# Minibinder replacements against a sigma factor 70 region 4 protein

Target, a Micrococcaceae RNA polymerase sigma factor 70 region 4 type 2 domain-containing protein: MANTLNDDVILRAQKSDPLALRAIYEDLAGKVVGYLRARGVDDAEAACQEVFLALFSSLPTLQGGVDGLRALTYSIAHSRQVDYHRKRASAPQHFEFLEDDSPLEPSAQDQVLSRYLSPAVERALAELPELQRECIILRTVVGLSIQETAAALEKSEGAIKQLQRRALESMKKSLSSAKEVSGLD

Starting binder, 66 residues: MRSSAYERLRREFKRALETADDPEELAEFAEELFVEVVDLLNDNDDDDDEEEDELFKLLFRILYRP

Here is the predicted structure of the unmutated complex.
Amino acid sequence: MANTLNDDVILRAQKSDPLALRAIYEDLAGKVVGYLRARGVDDAEAACQEVFLALFSSLPTLQGGVDGLRALTYSIAHSRQVDYHRKRASAPQHFEFLEDDSPLEPSAQDQVLSRYLSPAVERALAELPELQRECIILRTVVGLSIQETAAALEKSEGAIKQLQRRALESMKKSLSSAKEVSGLD
Amino acid sequence: MRSSAYERLRREFKRALETADDPEELAEFAEELFVEVVDLLNDNDDDDDEEEDELFKLLFRILYRP
């Protein structure tokens, strides 16, 4: 049964309410573990625990409500699976500097905490059905590829393409409706 | 498909960020640019996942930039 996070739970979690913290963990942990396993992380449960430790440390400065929480959670998970695979590919004792490792994912945490440029776009995103909204957040905020998003949501790549198409078209329609006062078309 | 349309839109967005003094003006431009990126994504449904990934990176900049 799907749990429904809301802004009240997040506000209480920001004040260290243990029940709110547990609700966040219970809503997201299975998805994070599934994502990490799909990305080939050997001890996905341990990595998941580290994701939530980092997430909970970041809660006091979190903005963006439920969307911000999900985006930050997956941004942390993505960064950790990238680091995990980088370490395995690099051999254990050779810490040679990778000359161009631009892990955009650390700066993605800053980007997740940024304000939306347009209130109309923010509303359009908020009005999407949950799975469509999660797909758009993973594709844009977290920066996951189609393949990575498919793994995270346990869908085929074709299903993800369909979800994002529907989401983007719905957002276009919402933006057109916001301009209805001035004449549409 | 790595494409002059993507580079044009990216440059237009960067210029708007540099020249816009009014948050509402920037928001309207971001909404217009969002529509253009969606249209490019619809035209790119032939094949190229790499082009699609690049367009989604541009969507991120449009959606979440102060």
């Amino acid at each position: 049964m799907a749990n429904t996070l809301n802004d009240d739970v997040i506000l209480r979690a920001q004040k260290s309410d243990p029940l709110a913290l547990r609700a966040i963990y219970e809503d997201l942990a299975g998805k994070v573990v599934g994502y990490l396993r799909a990305r080939g992380v050997d001890d996905a449960e341990a990595a998941c625990q580290e994701v939530f430790l980092a997430l909970f440390s970041s809660l006091p400065t979190l903005q963006g409500g439920v969307d911000g929480l999900r985006a930050l959670t997956y941004s942390i998970a993505h960064s950790r699976q990238v680091d995990y695979h980088r370490k395995r590919a690099s051999a254990p004792q050779h810490f040679e500097f990778l000359e161009d490792d631009s892990p955009l994912e650390p700066s993605a945490q800053d980007q997740v905490l940024s304000r939306y440029l347009s209130p109309a776009v923010e509303r359009a995103l908020a009005e999407l059905p949950e799975l469509q909204r999660e797909c758009i957040i993973l594709r844009t905020v977290v920066g996951l590829s189609i393949q990575e998003t498919a793994a995270a949501l346990e869908k085929s790549e074709g299903a993800i393409k369909q979800l994002q198409r529907r989401a983007l078209e719905s957002m276009k329609k919402s933006l057109s409706s916001a301009k209805e006062v001035s004449g549409l078309d | 498909m790595r494409s002059s349309a993507y580079e044009r839109l990216r440059r237009e967005f960067k210029r708007a960020l540099e020249t816009a003094d009014d948050p509402e003006e920037l928001a309207e431009f971001a909404e217009e640019l969002f529509v253009e990126v969606v249209d490019l994504l619809n035209d790119n449904d032939d094949d190229d996942d790499e082009e699609e990934d690049e367009l989604f990176k541009l969507l991120f900049r449009i959606l979440y930039r102060p």

The site included a largely hydrophobic stretch of the target (Leu117, Val121, Val141, Leu168, Met171, Leu175) and the basic residues Arg139, Lys161, Arg165 and Lys172. The binder met it mainly through its second and third helices. All structures and binding effects described here were computed, not measured.

## Step 1: V35W + D53Y

In the starting binder, Val35 lay against target Lys172, while Asp53 formed a salt bridge with target Arg139 and touched Ser145. The pair of replacements was predicted to be severely damaging, and the starting design remained the running best. No reliable pose emerged. Either large ring may have crowded the interface.

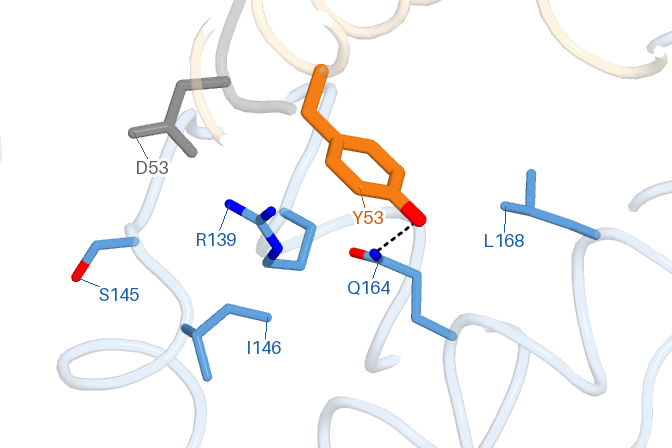
D53Y near target Arg139, Ser145 and Gln164, with the old side chain gray, the new one orange and target residues blue. In every panel, a dashed line is a polar contact in that particular model; the text counts only contacts that most of the models share.

## Step 2: N42L + F56M

Binder Asn42 hydrogen-bonded to target Arg165 and Glu169, and Phe56 rested on target Arg139, Thr140, Gln164 and Leu168. These replacements were expected to help, and both were carried forward.

Leu42 packed against Arg165 and Glu169, with a backbone hydrogen bond to the former. Met56 retained Arg139 and Gln164, and binder Leu41 reached target Leu168. Leucine may have suited the aliphatic stems of the charged residues, and flexible methionine may have fitted more easily than a ring.

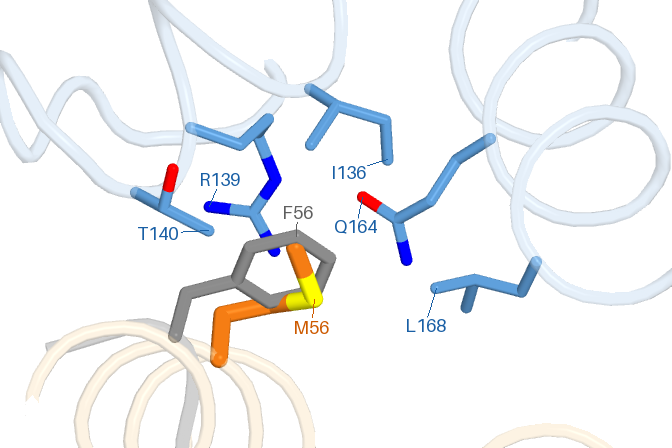
F56M among target Arg139, Thr140, Gln164 and Leu168.

## Step 3: Y64L + P66I

Binder Tyr64 contacted target Arg115, Tyr116 and Val141, whereas Pro66 had no lasting partner. Together the replacements were expected to hurt and were dropped.

The binder shifted, with Leu64 only grazing the target and Ile66 meeting target Tyr74 and Val141. The hydrogen bond from binder Glu52 to target Gln164 disappeared, and binder Lys57 approached the like-charged target Arg139. The altered pose may have mattered more than either side chain.

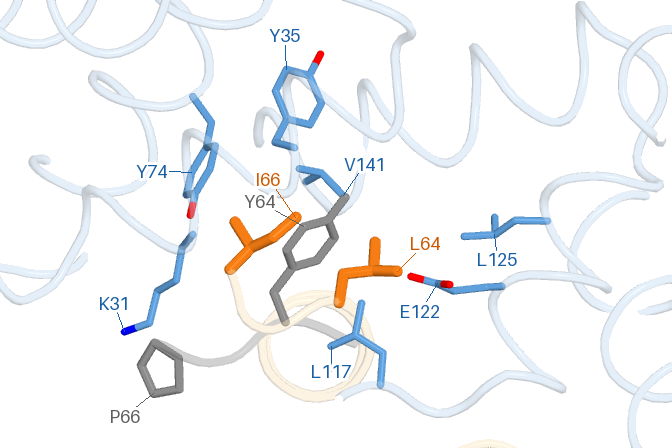
Y64L + P66I near target Tyr74, Leu117 and Val141, with the old binder overlaid on the new pose.

## Step 4: E31L + R65F + P66I

Binder Glu31 hydrogen-bonded to target Ser118 and touched Ala120. Arg65 lay on target Leu117, with a backbone hydrogen bond to Arg115, and Pro66 was unengaged. The prediction was advantageous, making this the running best.

Leu31 met target Lys179, Ile66 settled on target Val121, and Phe65 found no consistent partner. The new nonpolar contacts may have outweighed the lost hydrogen bonds, though no single replacement could be credited.

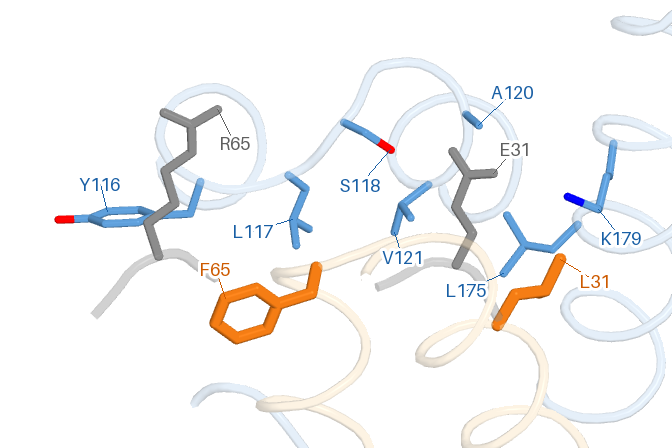
E31L + R65F with target Leu117, Ser118, Val121 and Lys179.

## Step 5: L40I + Y64L

Binder Leu40 had no stable target contact, and Tyr64 sat against target Tyr116 and Leu117. This combination was expected to help and was kept.

The pose moved, bringing Leu64 onto target His78, while Ile40 stayed off the interface. The contacts did not explain the gain. Y64L had also been part of the unfavorable step 3, so its effect may have depended on the accompanying residues.

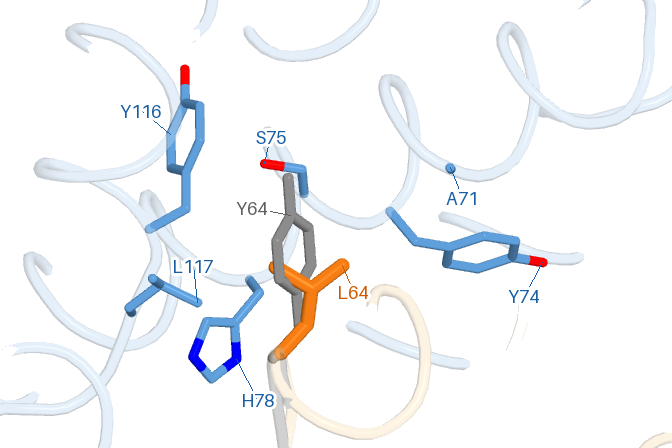
Y64L near target His78, Tyr116 and Leu117, with the old binder overlaid on the new pose.

## Step 6: V35I + D53N

Binder Val35 still touched target Lys172, and Asp53 paired with target Arg139 beside Ser145. The replacements were predicted to be tolerated, with little net change, so the running best stood.

Ile35 only brushed target Lys172 and Ser176. Asn53 hydrogen-bonded to Arg139, and binder Glu52 took over the salt bridge, perhaps compensating for the missing charge. Binder Asp49 lost both its salt bridge to target Lys161 and its unfavorable proximity to Glu157.

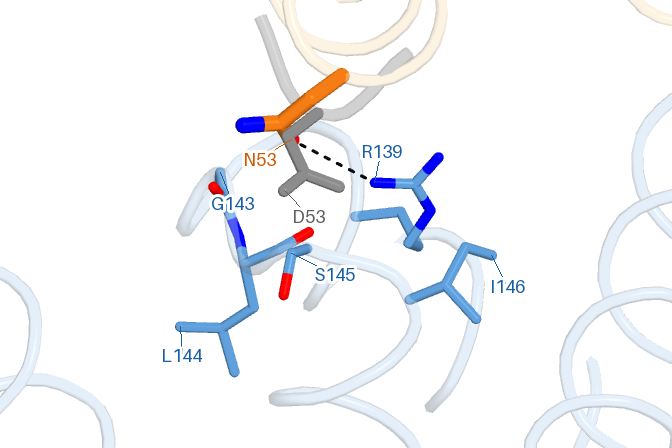
D53N beside target Arg139 and Ser145.

## Step 7: F34L + L59A

Binder Phe34 covered target Met171, Lys172 and Leu175, while Leu59 just reached target Leu168. Shrinking both was predicted to be damaging, and neither change was kept.

In a shifted pose, Leu34 made only faint contact with Leu175 and Ala59 made no steady contact. The smaller side chains probably left this hydrophobic face underfilled.

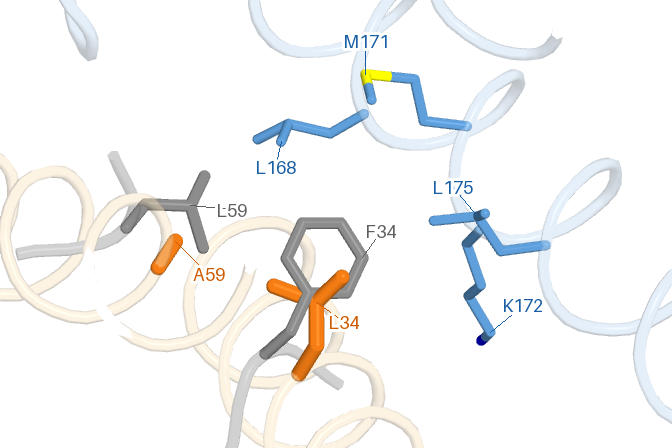
F34L + L59A facing target Leu168, Met171, Lys172 and Leu175.

## Step 8: D53W + M56Y + F65Q

Binder Asp53 held target Arg139 and Ser145, Met56 lay on target Arg139, Gln164 and Leu168, and Phe65 now touched target Tyr35. The set was expected to hurt badly and was discarded.

The variant could not be placed with confidence. Two bulky rings near Arg139 might have obstructed docking, although the loss of Phe65 could also have contributed.

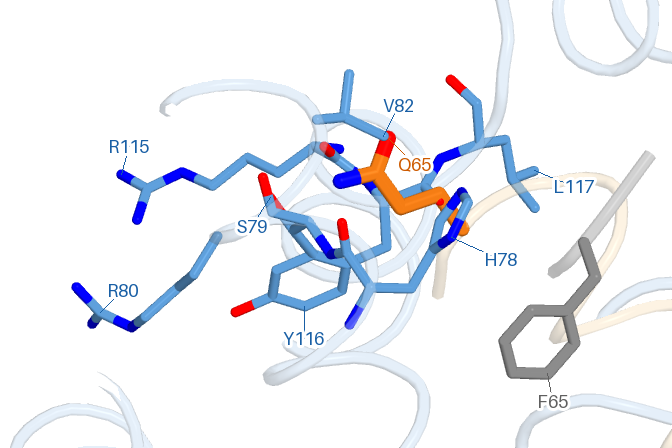
F65Q near target His78, Tyr116 and Leu117, with the variant overlaid on the earlier pose.

## Step 9: L41V + F60Y + L63M

Binder Leu41 touched target Leu168, Phe60 contacted target Leu113, Thr140 and Val141, and Leu63 met target Val121 and Met171. Predicted to be advantageous, the three replacements entered the running best.

The pose adjusted. Val41 kept Leu168, Tyr60 kept Thr140 and Val141, and Met63 lay on Val121 and Thr140. Binder Leu42 also gained Leu168, and Glu52 formed a salt bridge with target Arg139. These modest changes of shape may have seated both helices better.

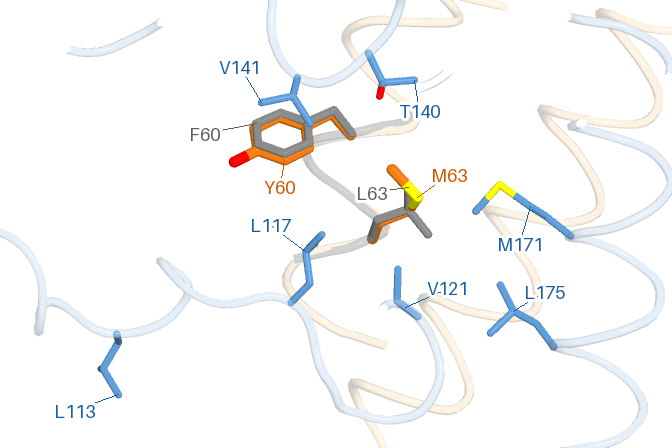
F60Y + L63M among target Val121, Thr140, Val141 and Met171.

## Step 10: L42V + E52D

Binder Leu42 spanned target Arg165, Leu168 and Glu169, and Glu52 bonded to target Arg139 and Gln164. Shortening both was predicted to make little difference, and the running best was unchanged.

Val42 kept the backbone hydrogen bond to Arg165 but lost Leu168, and Asp52 scarcely reached Arg139. A new hydrogen bond from binder Asp53 to the backbone of target Ile146 may have offset these losses.

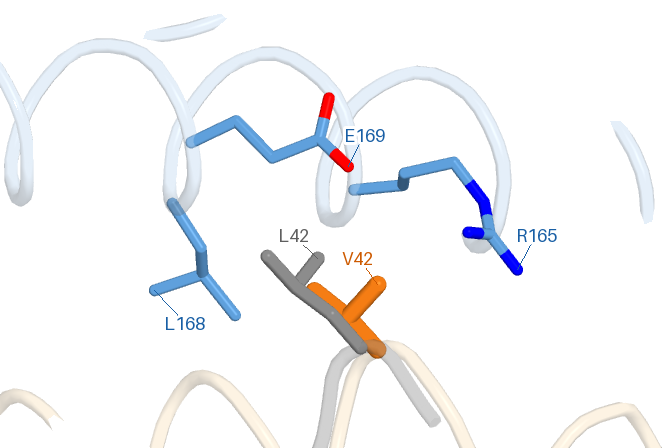
L42V against target Arg165, Leu168 and Glu169.

## Step 11: E32K + F34V + D53W

Binder Glu32 grazed target Lys179, Phe34 rested on target Met171 and Leu175, and Asp53 engaged target Arg139 and Ser145. This trio was expected to hurt and was not retained.

Lys32 had no steady partner, and Val34 merely brushed Leu175. Trp53 lay along target Gly143, Leu144 and Ser145, hydrogen-bonding to the backbone of the first two. That apparently failed to repay the lost salt bridge and hydrophobic packing.

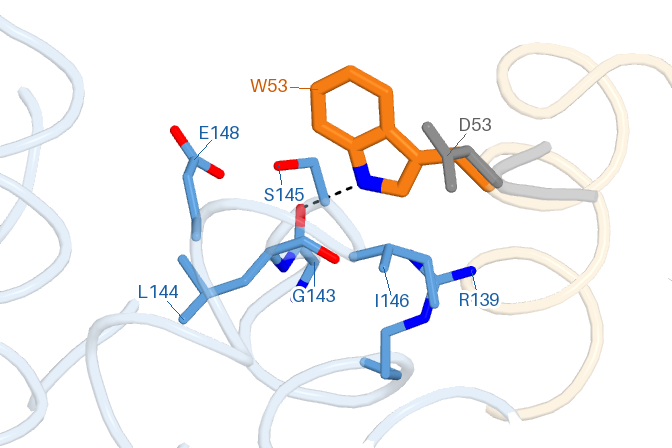
D53W near target Arg139, Gly143, Leu144 and Ser145.

## Step 12: M56V + K57L

Binder Met56 reached target Arg139, Gln164 and Leu168, and Lys57 touched target Gly143. The change was predicted to be damaging, so both original residues stayed.

Val56 contacted Arg139 and Thr140 instead, and Leu57 made only marginal contacts. The salt bridge from binder Glu52 to Arg139 also broke. Valine was probably too short to span the space that methionine had filled.

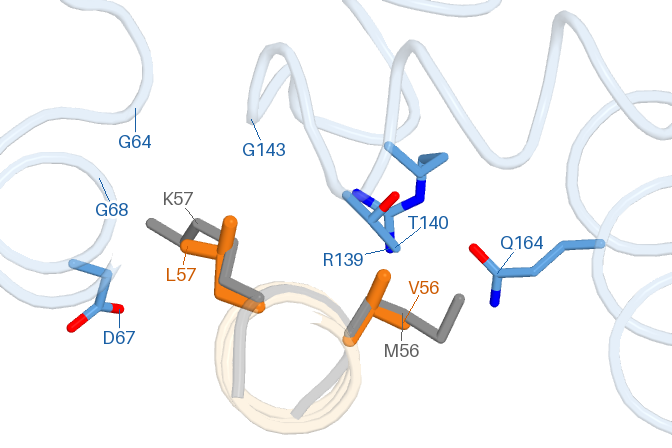
M56V + K57L near target Arg139, Thr140, Gly143 and Gln164, with the old binder overlaid on the new pose.

## Step 13: V38L + D45L

Binder Val38 sat against target Leu168 and Lys172, and Asp45, in a loop, formed a salt bridge with target Arg165. The two leucines were expected to hurt and were set aside.

Leu38 kept the same partners, but Leu45 had none. Binder Leu31 lost target Leu175, and Val35 lost Lys172. The missing salt bridge was a likely cost, and the longer Leu38 may have eased the helix away.

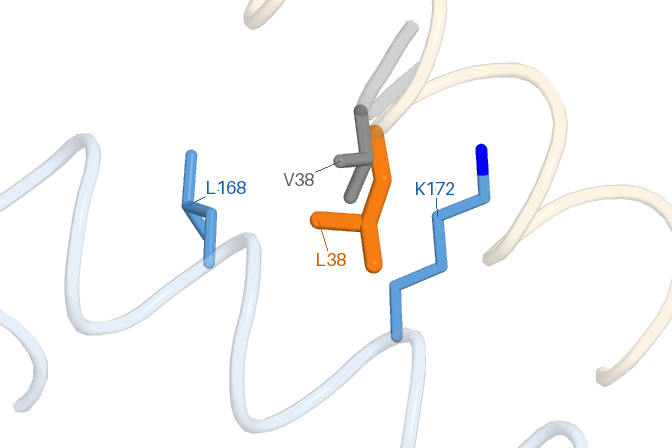
V38L beside target Leu168 and Lys172.

## Step 14: L31R + E52N

Binder Leu31 lay on target Leu175 and Lys179, while Glu52 bonded to target Arg139 and Gln164. The pair was predicted to be tolerated without clear gain and was not adopted.

Arg31 only skimmed Leu175, as Asn52 did Arg139. The original contacts seemed dispensable, perhaps because binder Phe34 and Asp53 served the same two target residues.

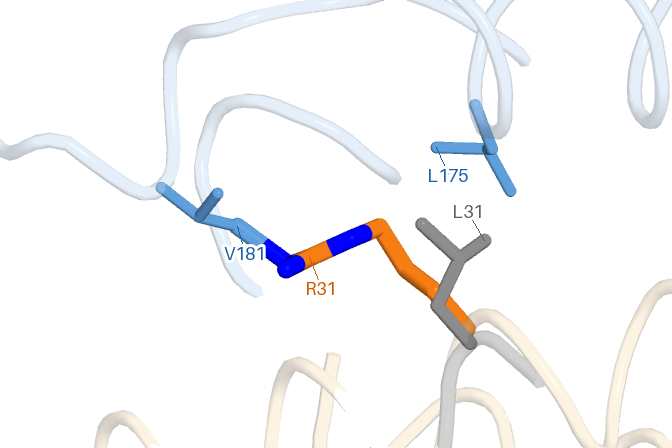
L31R near target Leu175 and Val181, with the old binder overlaid on the new pose.

## Step 15: L31M + E52N + I66V

Binder Leu31 and Glu52 began with the same partners as in step 14, and Ile66 touched target Val121. The predicted effect was about neutral, leaving the running best in place.

Met31 kept Leu175, Val66 kept Val121, and Asn52 again hardly reached Arg139. Binder Tyr60 gained target Leu117. Similar nonpolar side chains appeared able to do the same work at positions 31 and 66.

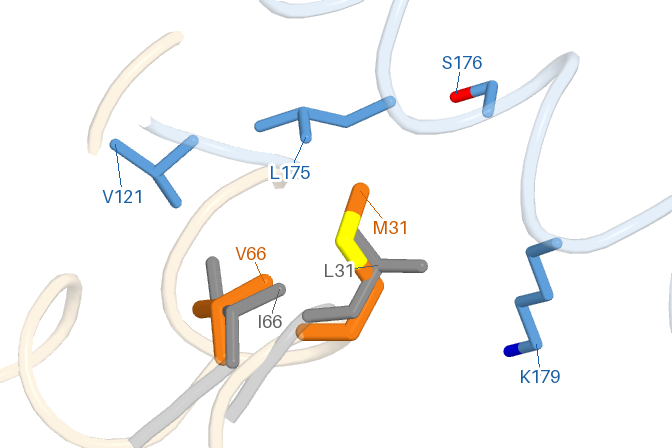
I66V + L31M with target Val121, Leu175 and Lys179.

## The final design

The best design overall came from step 9 and carried E31L + L40I + L41V + N42L + F56M + F60Y + L63M + Y64L + R65F + P66I. It was predicted to bind far better than the start, with a confidently modelled interface.

Final sequence: MRSSAYERLRREFKRALETADDPEELAEFALELFVEVVDIVLDNDDDDDEEEDELMKLLYRIMLFI

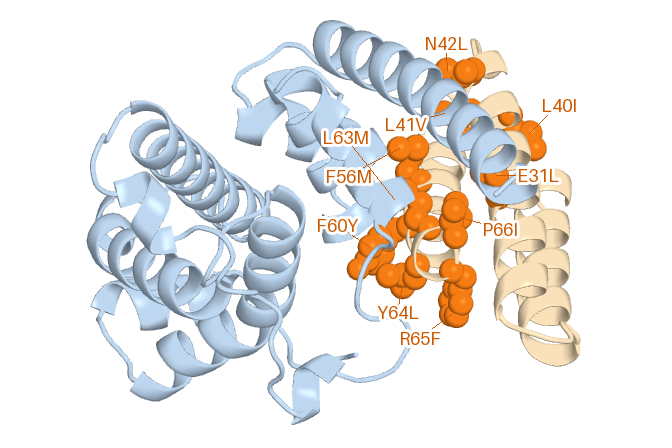
The final complex, with the target pale blue, the binder pale orange and side chains differing from the start as orange spheres.

## What the target wants

The predictions favored a nonpolar face on the binder's second helix: a large ring at 34 over target Met171 and Leu175, valines at 35, 38 and 41 along target Lys172 and Leu168, and leucine or valine at 42. On the third helix, they favored methionine at 56 reaching target Gln164 and Leu168, with Tyr60 and Met63 covering target Thr140, Val141 and Val121. An aliphatic residue at 66 also suited Val121.

Around this core, binder Asp39, Asp45, Asp49 and Asp53 paired with target Lys172, Arg165, Lys161 and Arg139, respectively. Asparagine was tolerated at 53, and positions 31 and 52 were forgiving.

Every replacement was tested alongside others, so the cautions are inferences. The predictions disfavored designs that shrank binder Phe34, placed a large aromatic at 53, put valine or tyrosine at 56, or combined a longer residue at 38 with loss of the acid at 45.